Side-chain edits in an antibody Fv designed against an Arthrobacter DUF427 protein

The target was a DUF427 domain-containing protein from Arthrobacter, with this sequence: MPKAVWNNQVIAESATTVLVEGNHYFPKDSVKEEFFRPSPTQTTCPWKGQAHYVTLEADGKQSVDAGWFYPQPKDAAQNIKDHYAFWRDVVVTD

The starting Fv, numbered sequentially along each chain, was: VH: QVQLVQSGSELKKPGASVKVSCKASGYTFTDYDMNWVRQAPGQGLEWMGWINTYTGKPTYAQGFTGRFVFSLDTSVSTAYLQISSLKAEDTAVYYCARRLAALDSDPPPEDPLGVWGQGTTVTVSS VL: DIQMTQSPSTLSASVGDRVTITCRASQSIFEQLAWYQQKPGKAPKLLIYKATNLQSGVPSRFSGSGSGTEFTLTISSLQPDDFATYYCQQYDRFPWTFGQGTKLEIK

Here is the predicted structure of the unmutated complex.
Amino acid sequence: MPKAVWNNQVIAESATTVLVEGNHYFPKDSVKEEFFRPSPTQTTCPWKGQAHYVTLEADGKQSVDAGWFYPQPKDAAQNIKDHYAFWRDVVVTD
Amino acid sequence: QVQLVQSGSELKKPGASVKVSCKASGYTFTDYDMNWVRQAPGQGLEWMGWINTYTGKPTYAQGFTGRFVFSLDTSVSTAYLQISSLKAEDTAVYYCARRLAALDSDPPPEDPLGVWGQGTTVTVSS
Amino acid sequence: DIQMTQSPSTLSASVGDRVTITCRASQSIFEQLAWYQQKPGKAPKLLIYKATNLQSGVPSRFSGSGSGTEFTLTISSLQPDDFATYYCQQYDRFPWTFGQGTKLEIK
């Protein structure tokens, strides 16, 4: 079962992730949003749209922009709407 | 044909301002963020930051806040770098650059800077 | 910020030589490393992305290796056209940072 671990905490776990470009996209209801802080960072993907980011925070530790999602994906990426993917110091395992 | 064409070289006195343009062609301008990179004479490359071409929101690297302003005119597919209160230390070549398309397009940025403008030399001297 | 340190700073070599340039990151950047070539008066040109992948149109004598904190660019048989300055760059996390450069001089 795919899961995401950060700061020795499981922050997402789901059997129903969507795998896109090698990244597990976790359904919103499978992530622990208490670790998420808003980020003003946005980047542009030509076929998925505007990526928005979240910063992870717990116990005075942060990982800036360690998660991303597409709240208004383009047509070809509708399957990852309301899904989160992770990078940096987040360990994602099958 | 993807291309970034920058405005010509500038010779300025300390305290003046300069505005460098970067006109994009051959792709949808608002689909790719625009990066700015500085290279002082005889020195290496320094990432200054980028501007989201869809939202118009700039992000500056530390050390490039205040006197450096990124902006856009999407109607002519052009990004701008404005430097105010020019100092001798601002003498450099300034590049605009865009990431590659069609490799891995997923954020986080998994594509490095594959498309570069020709550079604009800004010389600040008394 | 992630510091990128290249070595050597300057390298003199002859046509036909095998040359290796190293790049070290102050923290793991996984495979998120690029190599650029810059000739005098020209913009940088991307050679290698994701540490090992050769960009389209780049001669096969160029190769990259490494992951984590240690990376190398290798030119297997140096050609006159390879006279340039080479930069590594991490793109794992903002701010993106470059190595200080390696100037390759051909004797």

All structures and effects described here came from computational prediction, and none was measured.

With heavy-chain Arg99Ile, the binder was expected to bind more tightly. In CDR-H3, the arginine had hydrogen-bonded to the backbone of target Thr44, whereas isoleucine only grazed that residue. The bond was evidently dispensable, perhaps because it did not repay the cost of confining a long, charged side chain. This variant became the current lead.

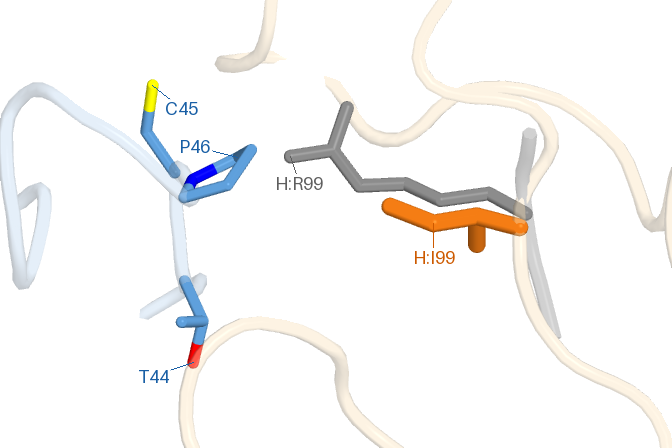
Heavy-chain Arg99Ile beside target Thr44, Cys45 and Pro46, with the old side chain gray, the new one orange and target residues blue. Throughout, dashed lines are the polar contacts of just the one model drawn; the discussion ignores those that don't recur across predictions.

For heavy-chain Asp31Tyr, predicted binding was much lower. This CDR-H1 aspartate had rested against target Pro46 and formed a salt bridge with target Lys74. Tyrosine removed the charge and added bulk, either of which might have mattered, but the variant could not be placed reliably on the target. The edit was dropped.

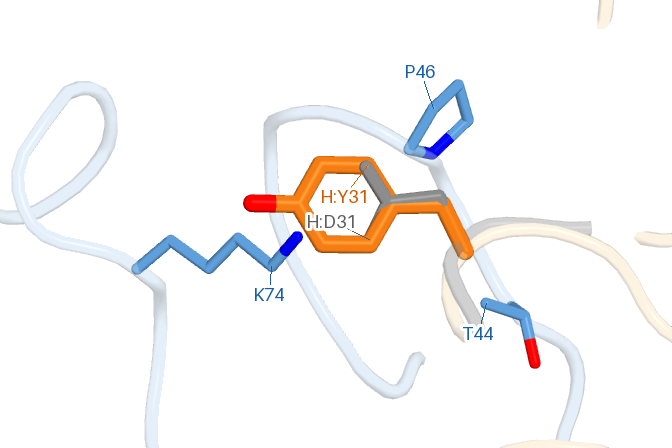
Heavy-chain Asp31Tyr laid onto the earlier design's pose, near target Thr44, Pro46 and Lys74.

The heavy-chain Glu110Phe + light-chain Gln32Arg variant probably bound more strongly, according to the model. In CDR-H3, Glu110 had lain against target Thr43, while phenylalanine met target Tyr53 and Trp87. In CDR-L1, arginine kept the glutamine's contact with Trp87. Heavy-chain Pro108 and Pro109 lost their packing on target Trp68 and Trp87, respectively. Aromatic packing was a plausible gain, although neither edit was tested alone. Both entered the current lead.

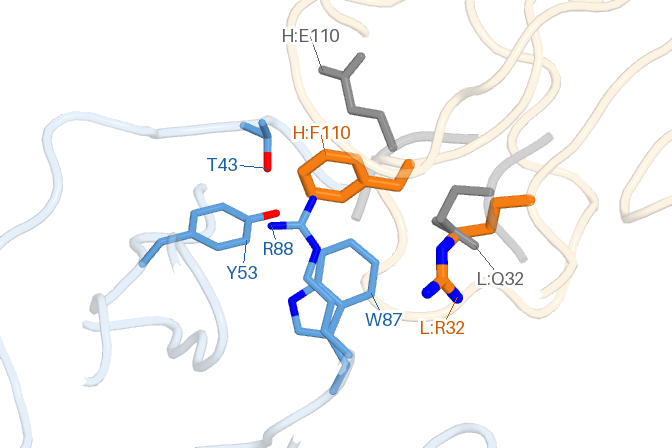
Heavy-chain Glu110Phe + light-chain Gln32Arg with target Thr43, Tyr53, Trp87 and Arg88.

Heavy-chain Asp31Thr was predicted to bind less tightly than the current lead. Threonine still touched target Pro46 but lost the salt bridge to Lys74, and a new contact between heavy-chain Pro108 and target Thr44 did not compensate. Since both a small and a large neutral residue had fared worse, the charge seemed important. Aspartate stayed.

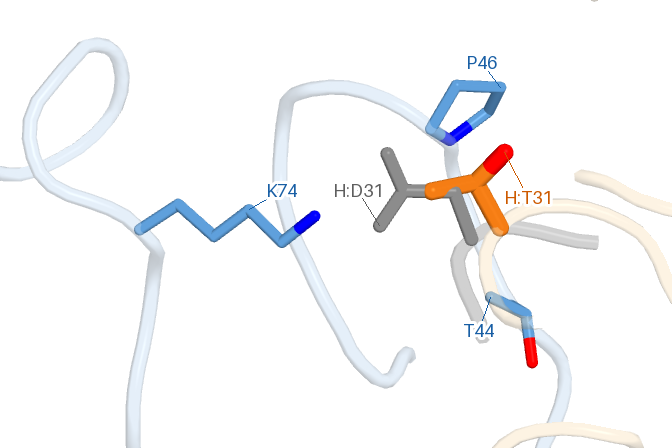
Heavy-chain Asp31Thr near target Thr44, Pro46 and Lys74.

With heavy-chain Asp33Ile + Asp106Glu, the binder was expected to bind far less tightly. Asp33 in CDR-H1 had hydrogen-bonded to the backbone and side chain of target Thr44, and Asp106 in CDR-H3 to target Asn23. An isoleucine side chain cannot make such bonds, and glutamate reaches farther than aspartate. No dependable complex emerged to show which mattered, and both edits were discarded.

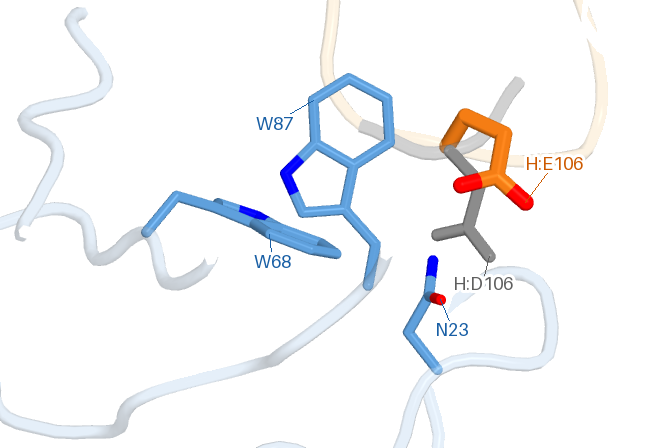
Heavy-chain Asp106Glu with target Asn23, Trp68 and Trp87.

For heavy-chain Thr30Asp + Tyr32Phe, predicted binding held steady. Within CDR-H1, position 30 only brushed target Thr44 before and after, and phenylalanine lay against target Pro46 as tyrosine had. The ring therefore appeared sufficient without its hydroxyl. The current lead was unchanged.

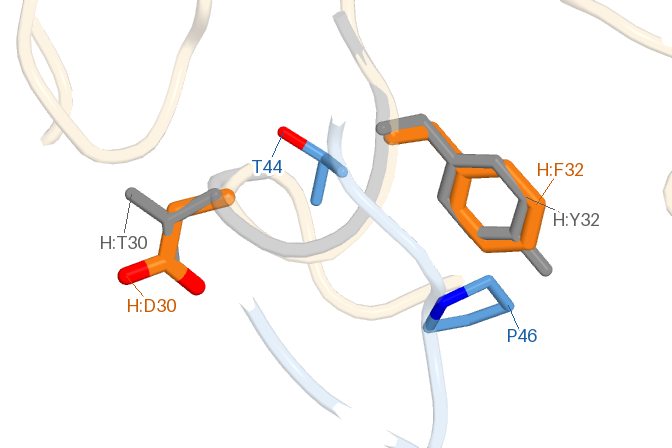
Heavy-chain Thr30Asp + Tyr32Phe near target Thr44 and Pro46.

The heavy-chain Asn52Phe + Tyr54Phe variant probably bound less strongly in the model. In CDR-H2, Asn52 had hydrogen-bonded to target Thr44 and Gln50, whereas its replacement merely packed against Gln42 and Gln50. Position 54 lost its hold on Gln50. New contacts appeared with target Thr41, Thr43 and Thr44, but may not have offset the missing hydrogen bonds. The pair was set aside.

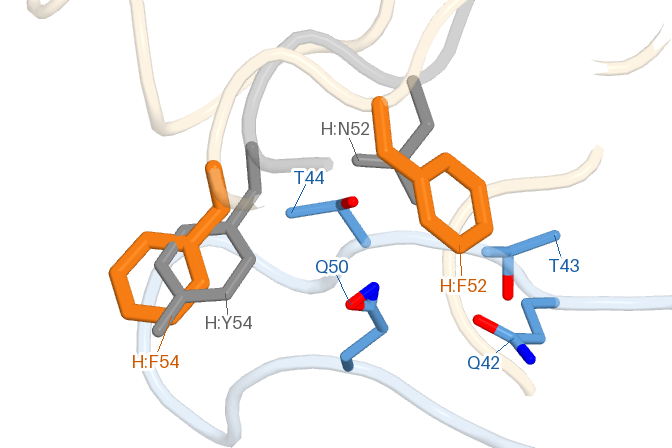
Heavy-chain Asn52Phe + Tyr54Phe with target Gln42, Thr43, Thr44 and Gln50.

Light-chain Phe30Trp was predicted to bind about as tightly as the current lead. The CDR-L1 phenylalanine had leaned on target Arg88, which tryptophan scarcely reached, suggesting that this contact contributed little. Phenylalanine was kept.

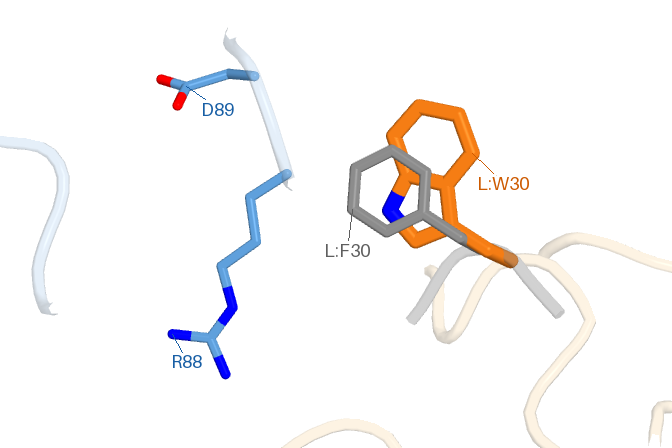
Light-chain Phe30Trp beside target Arg88 and Asp89.

With heavy-chain Pro109Gly, the binder was expected to bind much more tightly. The CDR-H3 proline had packed against target Thr43, while glycine only skimmed Thr43 and Thr44. Neighboring Pro108, however, gained contacts with target Thr44 and Ala51, although heavy-chain Asp33 lost its bond to the Thr44 backbone. Glycine's flexibility may have let the loop seat Pro108 more closely against the target's strands. This variant became the current lead.

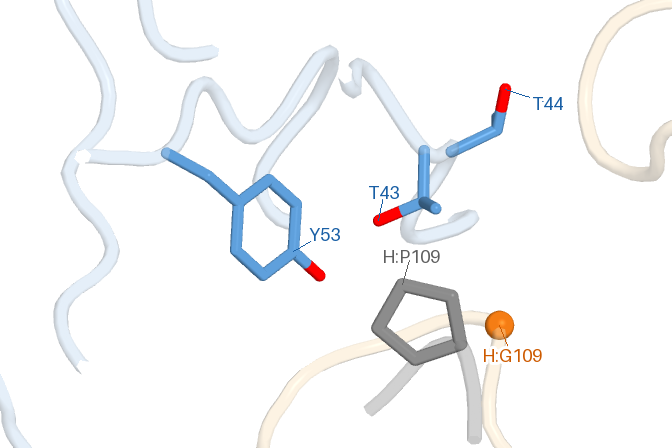
Heavy-chain Pro109Gly near target Thr43, Thr44 and Tyr53.

For heavy-chain Pro108Arg + light-chain Phe94Tyr, predicted binding fell sharply. Pro108 had packed against target Thr44, Cys45, Ala51 and Tyr70, with backbone hydrogen bonds involving Thr43 and Tyr53. Phe94 in CDR-L3 had hardly reached target Thr41. The variant's placement was uncertain, but forcing a long, charged residue into the proline's snug site seemed the likelier cause. Neither edit was retained.

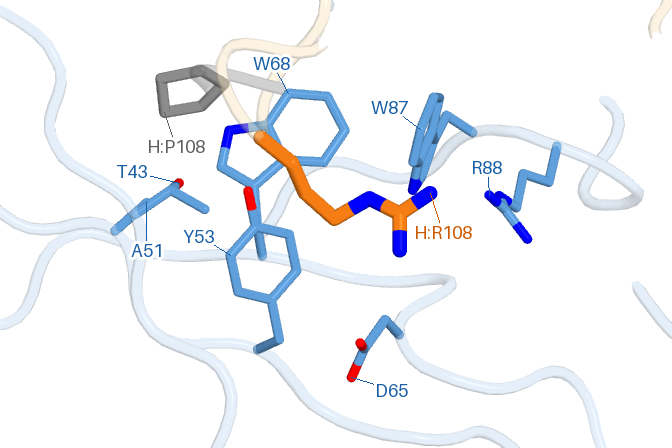
Heavy-chain Pro108Arg among target residues including Thr43, Ala51, Tyr53 and Trp68.

The light-chain Arg32Lys + Phe94Asn variant probably bound less strongly, as modelled. Lysine preserved the contact with target Trp87, and asparagine gave up a marginal one with target Thr41. These small differences did not clearly explain the decline, and the current lead stood.

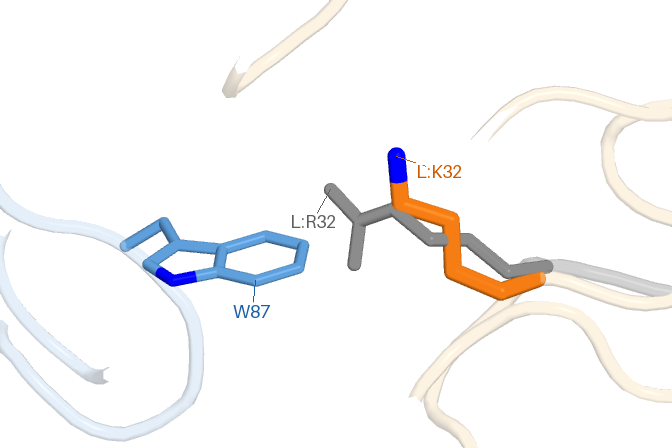
Light-chain Arg32Lys against target Trp87.

Light-chain Asp92Gln was predicted to bind less tightly than the current lead. This CDR-L3 position kept its backbone hydrogen bond with target Arg88 but lost the salt bridge, and heavy-chain Asp106 lost its bond to target Asn23. A neutral amide was apparently a poor substitute for the carboxylate, so aspartate remained.

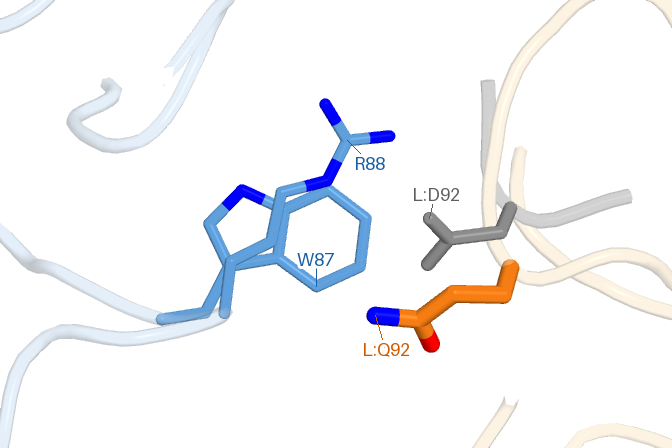
Light-chain Asp92Gln near target Trp87 and Arg88.

With heavy-chain Ser105Ala + light-chain Asp92Phe, the binder was expected to bind far less tightly. Ser105 in CDR-H3 had no lasting partner in the current lead, while alanine touched target Glu21. Phe92 kept the backbone bond and packed against target Arg88, but could form no salt bridge. This again pointed to the lost charge, though the alanine may have contributed. Both edits were dropped.

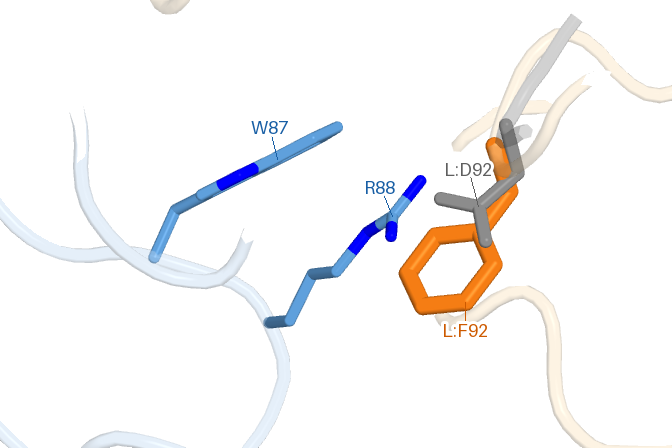
Light-chain Asp92Phe near target Trp87 and Arg88.

For heavy-chain Asn52His + light-chain Arg32Phe, predicted binding was much lower. Histidine kept a hydrogen bond to target Gln50 and added packing on Gln42 and Gln50, while phenylalanine still met target Trp87. Light-chain Arg93 even ceased to sit near the like-charged target Arg88. The contacts thus left the loss unexplained, and the pair was not adopted.

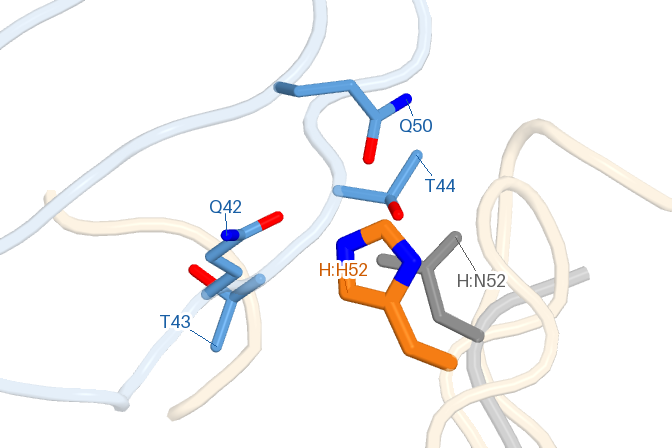
Heavy-chain Asn52His with target Gln42, Thr43, Thr44 and Gln50.

The heavy-chain Tyr54Phe + Asp111Gly variant probably bound more strongly in the model. With Asn52 present, Phe54 packed against target Gln50 as tyrosine had. Position 111 in CDR-H3 made no persistent contact in either form, but heavy-chain Asp33 regained its bond to the target Thr44 backbone. An indirect effect through loop shape was possible, though the edits could not be separated. Both joined the current lead.

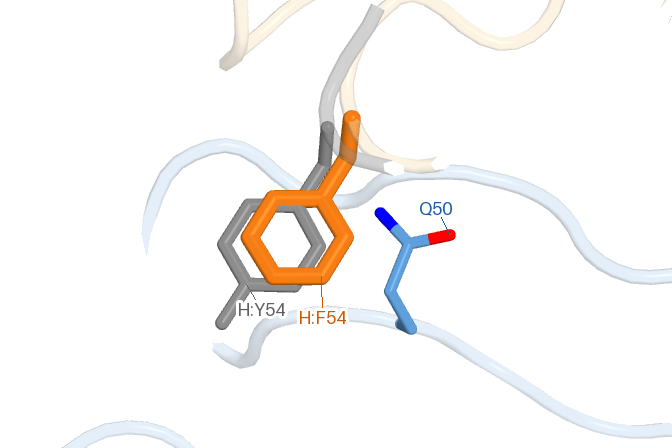
Heavy-chain Tyr54Phe beside target Gln50.

Heavy-chain Asp31Tyr + Pro107Leu was predicted to bind far less tightly than the current lead. Tyr31 touched target Pro46 but lacked the Lys74 salt bridge. In CDR-H3, leucine kept the proline's contacts with target Trp68 and Trp87 but lost Tyr53. Heavy-chain Asp33 and Asn52 also lost bonds to the target backbone, and Pro108 left target Thr44. Asp31Tyr had already fared badly alone, so leucine's share was unclear. Neither was kept.

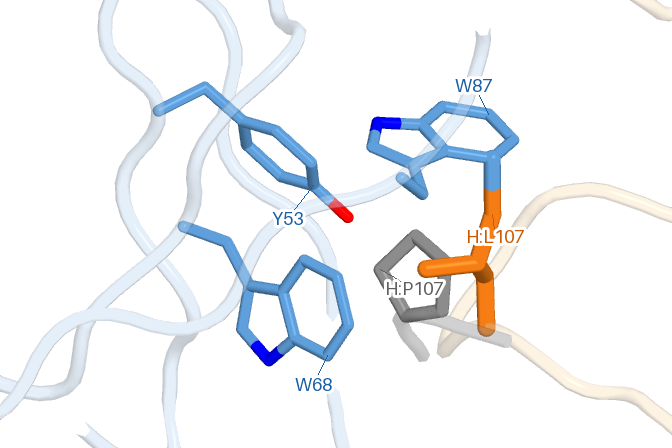
Heavy-chain Pro107Leu with target Tyr53, Trp68 and Trp87.

The best design carried heavy-chain Tyr54Phe + Arg99Ile + Pro109Gly + Glu110Phe + Asp111Gly and light-chain Gln32Arg. It was predicted to bind far more tightly than the starting Fv, with a confidently modelled interface. Its sequence was: VH: QVQLVQSGSELKKPGASVKVSCKASGYTFTDYDMNWVRQAPGQGLEWMGWINTFTGKPTYAQGFTGRFVFSLDTSVSTAYLQISSLKAEDTAVYYCARILAALDSDPPGFGPLGVWGQGTTVTVSS VL: DIQMTQSPSTLSASVGDRVTITCRASQSIFERLAWYQQKPGKAPKLLIYKATNLQSGVPSRFSGSGSGTEFTLTISSLQPDDFATYYCQQYDRFPWTFGQGTKLEIK

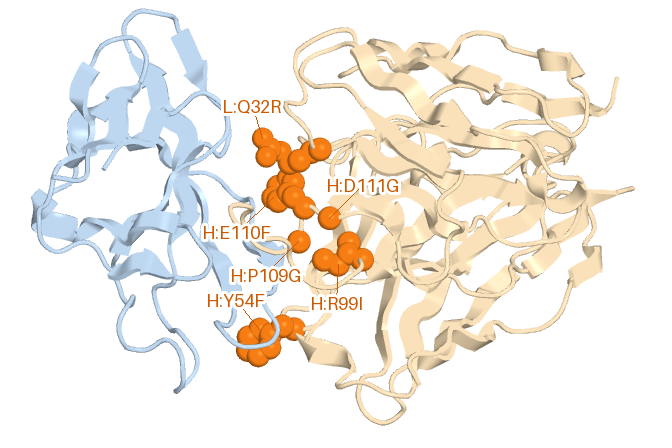
The whole final complex, with the target pale blue, the binder pale orange and side chains that differ from the start as orange spheres.

For this target, the predictions favored a CDR-H3 that presented nonpolar rings: heavy-chain Pro107 and Phe110 against target Tyr53 and Trp87, and Pro108 among target Thr44, Cys45, Ala51 and Tyr70. Glycine at heavy-chain 109 and isoleucine at 99 each helped despite making little contact. Around this core, the predictions favored aspartates at heavy-chain 31 and light-chain 92, paired with target Lys74 and Arg88. On less direct evidence, they favored small hydrogen-bonding residues at heavy-chain 33 and 52, facing target Thr44 and Gln50, and arginine at light-chain 32 against target Trp87. Aromatic rings without hydroxyls appeared adequate at heavy-chain 32 and 54, on target Pro46 and Gln50. They argued against neutralizing either salt-bridging aspartate and, from paired edits only, against rings at heavy-chain 52 or longer side chains in place of Pro107 and Pro108.